Substitutions in a nanobody modelled against SufE

The target was the Fe-S metabolism associated protein SufE from Bacillota, with the sequence: MTLQEKQEGYLQELGSLEDEFDQYTWLMQLACQRPELCQVAHQEERRFLGCQSNLWVELGCQEGRLSLSVDSDTLIVKGLAVMLADIVTGCTPQEVAQGDISLYQKLGLEVALTSVRRNGFAQLVGWVQRRAGELAQETP

The starting nanobody (VHH), numbered sequentially along its chain, was: EVQLVESGGGVVQPGGSLRLSCVASRIISSDALIAWYRQTPGNQRDWLATIMNDRLIRYADSVKGRFTVSRDNAKNTVYLQMNSLRPEDTALYYCRDVNSNYWGQGTLVTVSS

Predicted starting complex, target first:
């Protein structure tokens, strides 16, 4: 599936829920349902400093395909990060670096999430796209 | 890290009422999910209710209509108002910050004649 098709799938799932409580809890459940995306060591060099919650990330590339692993001590943060990890894992560095990852702007979660959480997620997206751009240059 | 302290437990007769308080050590964010549970000896903790804000609340069927959860952000406090209490409501009552999985120490409610 393409980067855009994965994003559209998440928007469709979240948009089908009745209210922001259901959307919020759906994301928290996603954090618990995808342990394969959560295999990252809780080490300082993997800690993402753009978030107030503890968030660990590892972006790798094997055979021209990205893998993003994430974890957090805060379930809603972990759920958002897992969603991003699922969207970008298996994509090429070029596709992610140049793609439109605007899913967080289109979600109906604005009322349920604080501005701090929304801003932290946007910073994580930006970091992933910048890192993917660097990897695209390293792996012609 | 948020620490949670429950209070307001005690002994009450069947049909009576109690209000439990869950006080947080820090300001509870507007998107925090605070949940109430109860536990009897030898059993798992039973979920009772979850509140995210004043408008987004869920209750377990076993307490719907008898228990009401509310939130006072100025006091960093979540309340559990328990009405029409029954002997089977006797338990240790806990509040939990769902996002961080921090639990309070519990407050004991005894419903007995």
């Amino acid at each position: 599936m393409t980067l855009q098709e994965k994003q559209e799938g998440y928007l469709q799932e979240l948009g089908s829920l009745e209210d922001e409580f259901d959307q919020y809890t759906w994301l928290m459940q996603l954090a618990c349902q995808r342990p394969e995306l959560c295999q990252v060591a809780h080490q300082e060099e993997r800690r993402f400093l753009g978030c107030q919650s503890n968030l660990w990330v590892e972006l790798g590339c094997q055979e021209g395909r990205l893998s993003l692993s994430v974890d957090s001590d805060t379930l809603i943060v972990k759920g958002l990060a897992v969603m991003l990890a699922d969207i970008v894992t298996g994509c090429t560095p070029q596709e992610v670096a140049q793609g439109d990852i605007s899913l967080y702007q289109k979600l109906g979660l604005e009322v349920a999430l604080t501005s701090v959480r929304r801003n932290g997620f946007a910073q994580l997206v930006g970091w992933v796209q910048r890192r993917a751009g660097e990897l695209a240059q390293e792996t012609p | 890290e948020v620490q949670l302290v429950e209070s307001g437990g005690g002994v009450v007769q069947p049909g009576g009422s109690l209000r439990l308080s869950c006080v947080a050590s820090r300001i509870i964010s507007s998107d925090a999910l605070i949940a109430w549970y109860r536990q009897t000896p030898g059993n798992q903790r039973d979920w009772l209710a979850t509140i995210m804000n004043d408008r987004l609340i869920r209750y377990a069927d076993s307490v719907k209509g008898r228990f009401t959860v509310s939130r006072d952000n100025a006091k960093n406090t979540v309340y559990l108002q328990m009405n029409s209490l029954r002997p089977e409501d006797t338990a240790l009552y806990y509040c939990r910050d769902v996002n961080s999985n921090y639990w309070g120490q519990g407050t004991l409610v005894t419903v007995s004649s």

No binding measurements entered this work, and every structure and outcome was predicted.

1. The D31R variant was predicted to bind the target far worse than the starting design. In the binder's CDR1, Asp31 had formed a salt bridge with target Arg117, hydrogen-bonded to Tyr24 and touched Leu113 and Thr114. The variant could not be placed reliably on the target. Setting a long, positive side chain opposite Arg117 probably turned attraction into repulsion, and the starting design remained the running best.

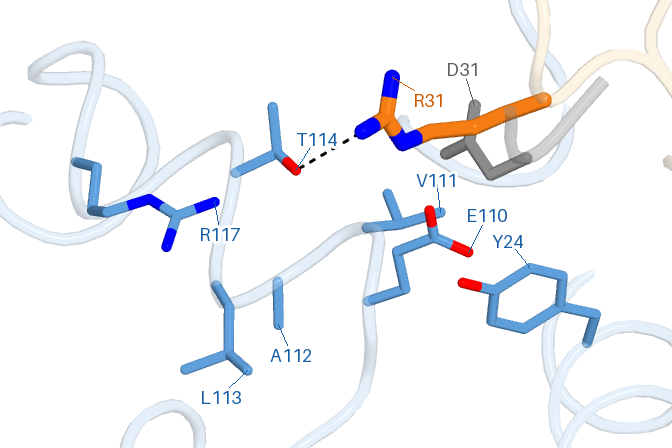
D31R near target Tyr24, Thr114 and Arg117, with the old side chain in gray, the new one in orange and target residues in blue. Only one of the repeated predictions is pictured each time, with dashes for its possible hydrogen bonds; a bond that most other predictions lack is treated as absent in the text.

2. M52L, in CDR2, was a predicted improvement on the running best. Met52 had rested against target Phe21 and Tyr24, whereas Leu52 met Tyr24 and Ala112. Nearby, binder Asn53 gained a hydrogen bond to the backbone of target Val111, and binder Leu56 reached Val111 and Ala112, although Asp31 lost its close fit against Tyr24. The shorter, branched leucine may have let CDR2 settle against this target loop while keeping the site hydrophobic. The substitution was carried forward.

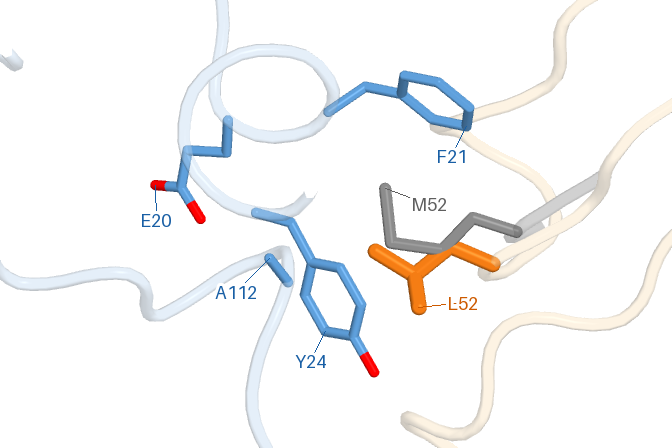
M52L with target Phe21, Tyr24 and Ala112.

3. The L56V variant lost a great deal of predicted affinity. Leu56 in CDR2 had spanned target Glu20, Phe21, Val111 and Ala112, but valine reached only Phe21. Binder Leu33 also lost contact with Phe21. Valine is just as nonpolar in character but one carbon shorter, so the position appeared to need enough reach to link the target's helix and loop.

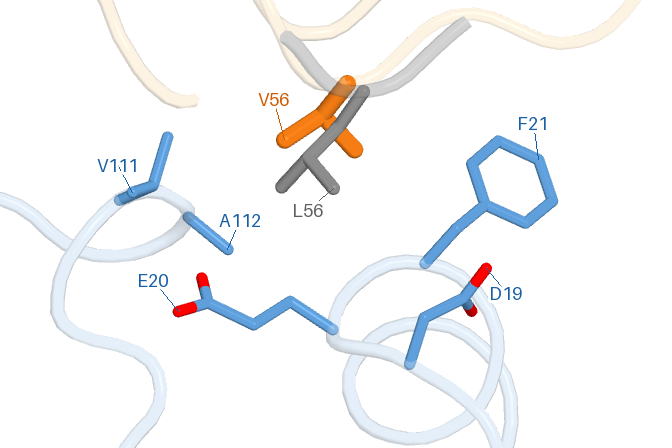
L56V with target Glu20, Phe21, Val111 and Ala112.

4. For N99K, modelled binding was greatly weakened relative to the running best. Asn99 in CDR3 had hydrogen-bonded to target Tyr24 and to the backbone of Ile76, lain against Thr74 and Ile76, and paired its own backbone with that of Leu75. No dependable binding arrangement emerged with lysine. Its long, charged side chain was probably a poor substitute for a compact amide that can both donate and accept hydrogen bonds.

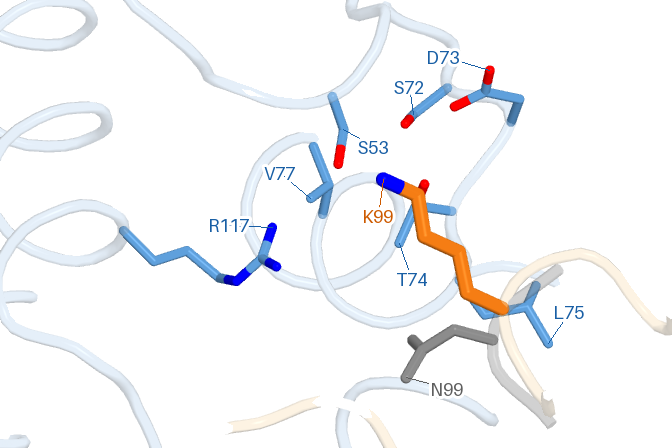
N99K laid onto the earlier design's pose, near target Asp73, Thr74 and Leu75.

5. The computed affinity of the N99A variant came out far behind that of the running best. Alanine removed the amide that had bonded to target Tyr24 and Ile76, and again the binder found no well-defined position. Because alanine adds neither bulk nor charge, the result suggested that the asparagine side chain itself helped anchor CDR3.

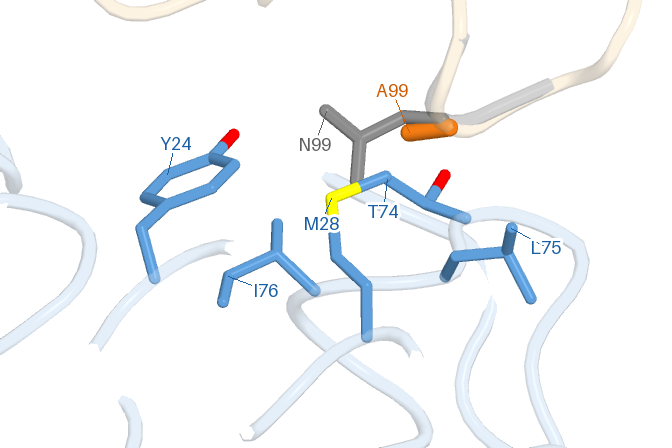
N99A laid onto the earlier design's pose, with target Tyr24, Thr74, Leu75 and Ile76.

6. With S30A and T50G together, the nanobody became a stronger binder in the prediction. Position 30 in CDR1 only grazed target Thr114, as either serine or alanine. In CDR2, Thr50 had lain against target Phe21, which glycine scarcely reached, while binder Leu52 exchanged its contact with Ala112 for one with Phe21. Removing the threonine side chain may have made room for the aromatic ring, but neither substitution was tested alone. Both entered the running best.

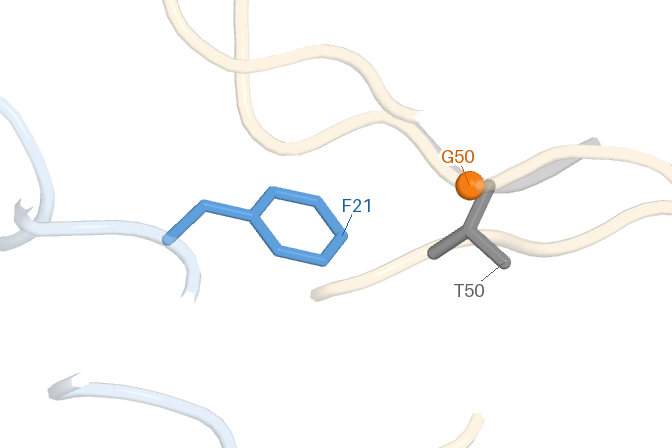
T50G beside target Phe21.

7. The D31L variant was expected to bind far more weakly. In the running best, Asp31 hydrogen-bonded to the side chain and backbone of target Thr114 as well as pairing with Arg117. Leucine kept the backbone bond to Tyr24 and touched Val111 and Thr114, but could make none of the carboxylate's polar interactions. Binder Asn53, Arg55 and Leu56 also lost their contacts with Val111, although Leu52 gained one. Nonpolar contact seemed a poor trade at this polar site.

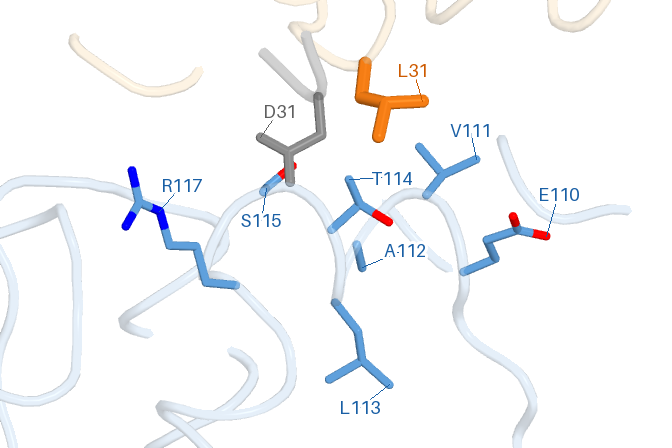
D31L with target Val111, Thr114 and Arg117.

8. The combination of R58K and N99E was a large predicted regression from the running best. In CDR2, Lys58 kept the arginine's salt bridges to target Asp19 and Asp22 and added one to Glu18. Glu99 still touched target Thr74 and bonded to the Leu75 backbone, but lost Tyr24, Met28, Ile76 and the backbone pairing. Binder Leu33 also came away from Tyr24 and Met28. The lost contacts pointed toward the longer, charged residue at 99, though this design could not separate the substitutions.

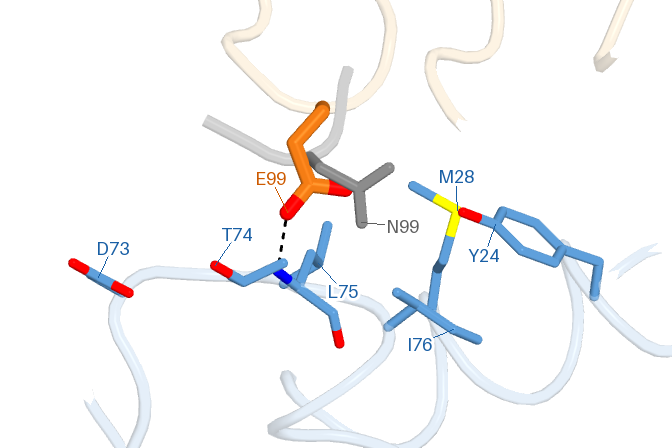
N99E with target Tyr24, Met28, Thr74, Leu75 and Ile76.

9. The variant carrying R55G and L56R suffered a steep fall in computed affinity. Binder Arg55 had leaned on target Val111, and Leu56 had bridged from Phe21 to the same loop. After the substitutions, the complex could not be modelled with any certainty. Stripping one side chain and placing a charge in a largely hydrophobic contact could each have dislodged CDR2.

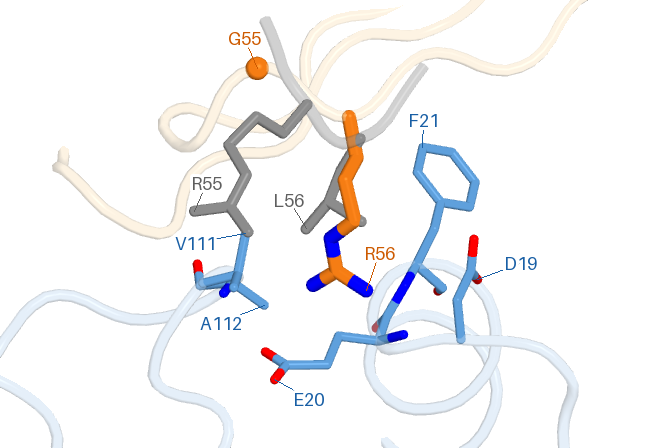
R55G and L56R laid onto the earlier design's pose, with target Glu20, Phe21, Val111 and Ala112.

10. For L52V with N99Y, predicted binding was much weaker than in the running best. Val52 kept target Tyr24 but lost Phe21. Tyr99 gave up the asparagine's hydrogen bonds, instead bonding to the backbone of target Thr25 and resting against Met28 and Leu75. The binder shifted: its Arg55 found a salt bridge with target Glu110, while its Asp31 lost Leu113 and the hydrogen bonds to Thr114. The bulky ring may have forced this movement, but the shorter residue at 52 could also have contributed.

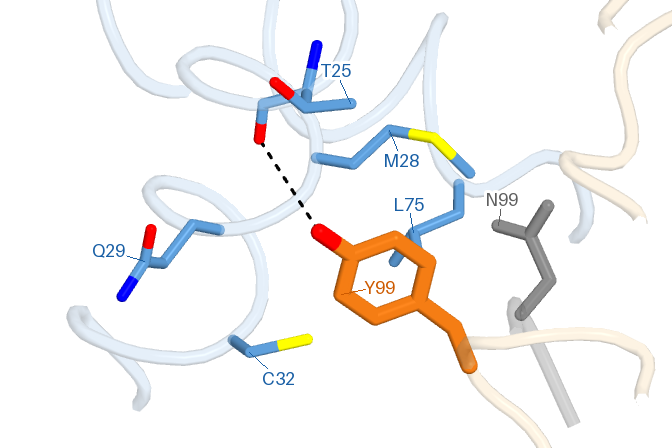
N99Y near target Thr25, Met28 and Leu75, with the old binder laid onto the new pose.

11. The modelled affinity of V98P fell well short of the running best. Val98 in CDR3 had sat against target Met28, whereas proline merely brushed Met28 and Leu75. Neighbouring Asn99 lost its backbone pairing with Leu75, although it formed a different hydrogen bond to that backbone. Proline restricts the main chain and may have distorted the stretch that presented Asn99.

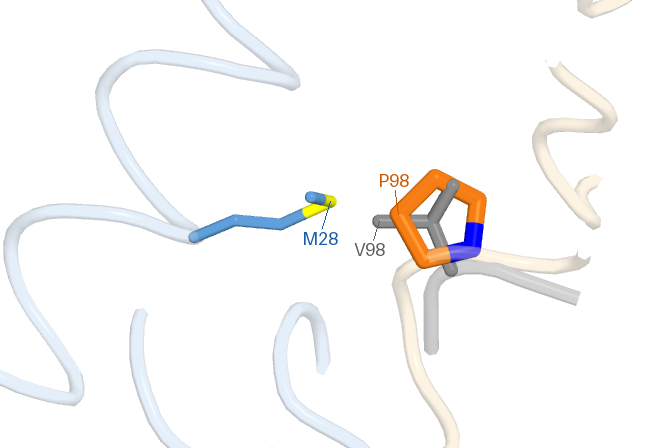
V98P beside target Met28.

12. Introducing D31R again, now into the running best of design 6, gave a far weaker binder by prediction. This time the complex could be modelled, and Arg31 kept the backbone bond to target Tyr24 while touching Val111 and Thr114. The Arg117 salt bridge and the Thr114 hydrogen bonds were gone, supporting the charge mismatch inferred in design 1.

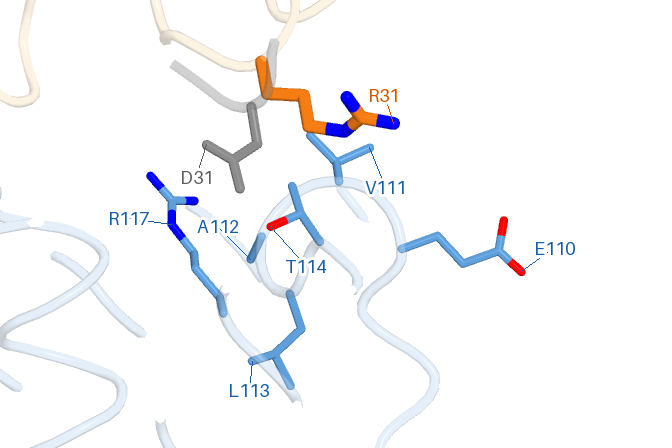
D31R with target Val111, Thr114 and Arg117.

13. The G50E variant was predicted to bind much worse. Glutamate made fuller contact with target Phe21 than glycine had, and no other contacts changed, so the contacts alone did not explain the loss. A plausible cost was burying a carboxylate against an aromatic ring, close to an already acidic stretch of the target.

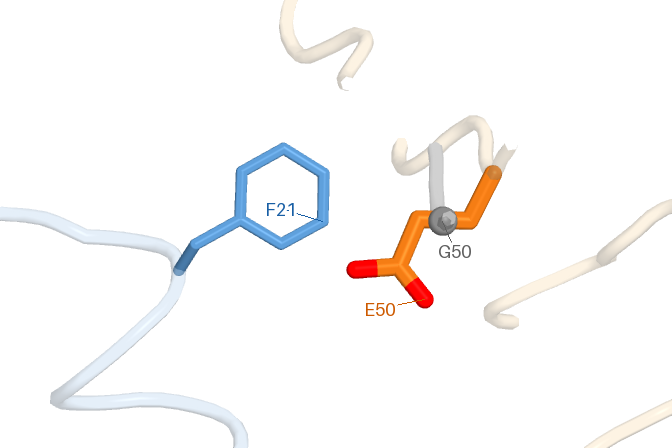
G50E beside target Phe21.

14. I51L with V98I marked a large step back in computed binding. Position 51 in CDR2 remained marginal to target Phe21, and Ile98 touched Met28 as valine had. However, binder Leu33 lost Met28, and Asn99 lost its backbone pairing with target Leu75. The extra carbon at 98 may have crowded these neighbours, although an effect of Leu51 on the binder's own structure could not be excluded.

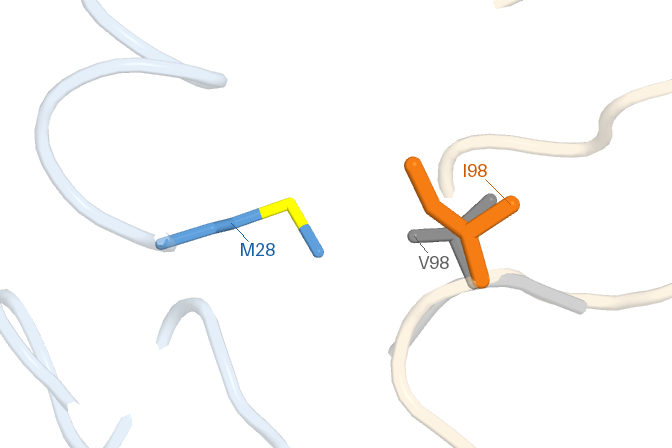
V98I beside target Met28.

15. The variant with N53F and S100H lost predicted affinity. Phe53 exchanged the asparagine's hydrogen bond to the target Val111 backbone for contacts along Val111 to Thr114. In CDR3, Ser100 had only skimmed target Asp73, whereas histidine touched and hydrogen-bonded to Thr74. Binder Leu56 lost Glu20. The added contacts apparently failed to repay what was lost, and the share of each substitution remained unknown.

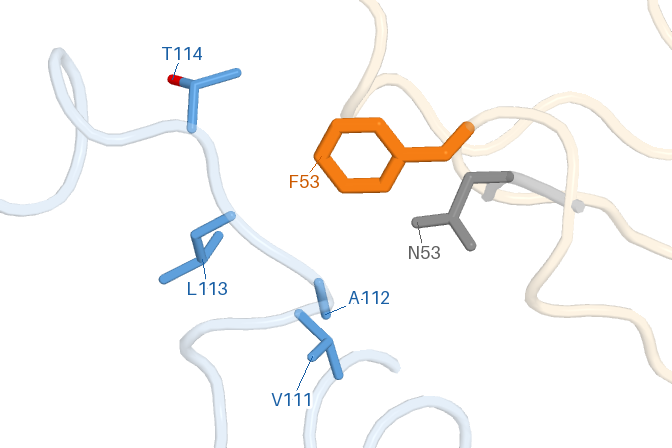
N53F with target Val111, Ala112, Leu113 and Thr114.

16. For S29T with D31G, expected binding was weakened relative to the running best. Ser29 in CDR1 had been at the fringe of target Arg117, and threonine made no persistent contact. Gly31 retained only the backbone bond to Tyr24. Loss of the aspartate's interactions with Thr114 and Arg117 was the likelier cause, although it was not isolated.

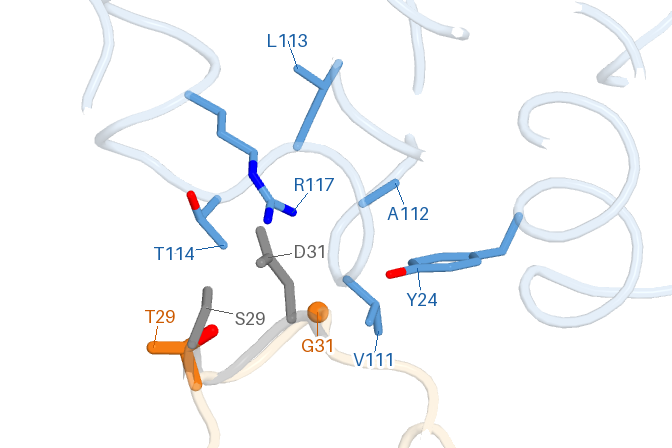
S29T and D31G with target Tyr24, Thr114 and Arg117.

17. The predicted affinity of the design combining D31N and R58K came out behind the running best. Lys58 preserved the arginine's contacts with target Asp19, Asp22 and Phe21. Asn31 kept the backbone bond to Tyr24, but left Thr114 and Arg117 and bonded to the backbones of Val111 and Ala112. Since asparagine resembles aspartate in shape, this suggested that the negative charge mattered, though Lys58 might have carried some of the cost.

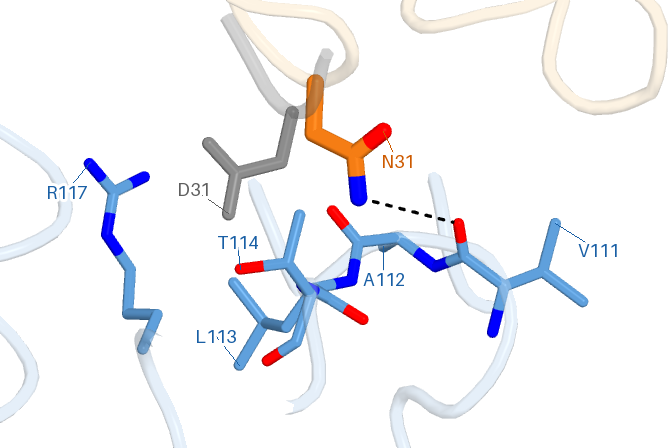
D31N with target Val111, Ala112, Thr114 and Arg117.

18. With N99D, the nanobody ended up a far weaker binder in the model. Asp99 retained all of the asparagine's contacts with target Tyr24, Met28, Thr74, Leu75 and Ile76, and binder Leu52 gained Ala112, so the contacts did not account for the result. Placing a negative charge in a partly hydrophobic site near target Asp73 may have been costly.

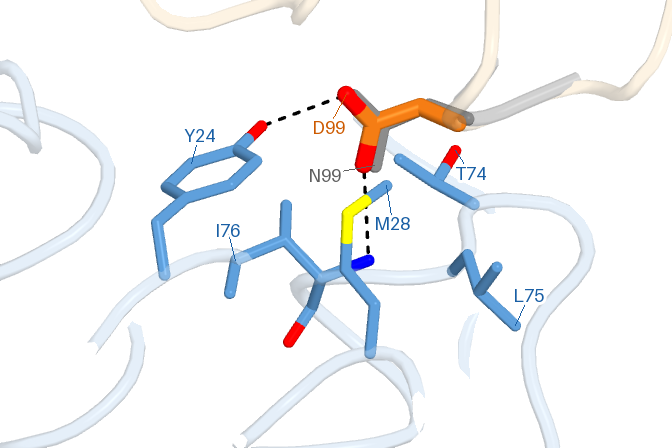
N99D with target Tyr24, Met28, Thr74, Leu75 and Ile76.

Design 6, carrying S30A, T50G and M52L, was the best overall. It was predicted to bind far better than the starting nanobody, through a confidently modelled interface. Its sequence was: EVQLVESGGGVVQPGGSLRLSCVASRIISADALIAWYRQTPGNQRDWLAGILNDRLIRYADSVKGRFTVSRDNAKNTVYLQMNSLRPEDTALYYCRDVNSNYWGQGTLVTVSS

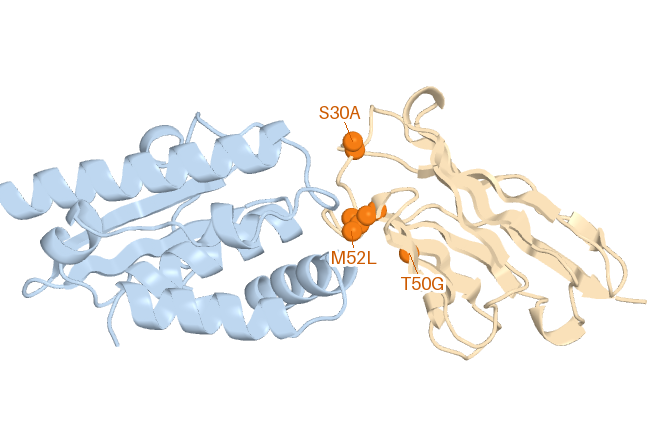
The final complex, with the target in pale blue, the binder in pale orange and side chains that differ from the start as orange spheres.

The predictions favored a binder that covered target Phe21, Tyr24 and Met28 with moderately sized aliphatic side chains: Leu33, Leu52, Leu56 and Val98. Leucine was preferred to methionine at binder position 52 and to valine at 56, where it reached the target's Val111–Ala112 loop alongside Asn53 and Arg55. Position 50 appeared best kept small and uncharged, although glycine was only ever introduced together with Ala30.

Around this core, the predictions favored specific polar partners. Binder position 31 called for an aspartate facing target Thr114 and Arg117, and position 99 for a neutral asparagine bonding to Tyr24 and the Leu75–Ile76 backbone; every design that replaced either fared worse. A positive residue at 58 complemented target Asp19 and Asp22, with arginine retained and lysine never tested alone. The changes to avoid were large or positive residues at 31, any change of charge or size at 99, proline at 98, glutamate at 50 and shortening at 56, even where a substitution appeared to add contacts.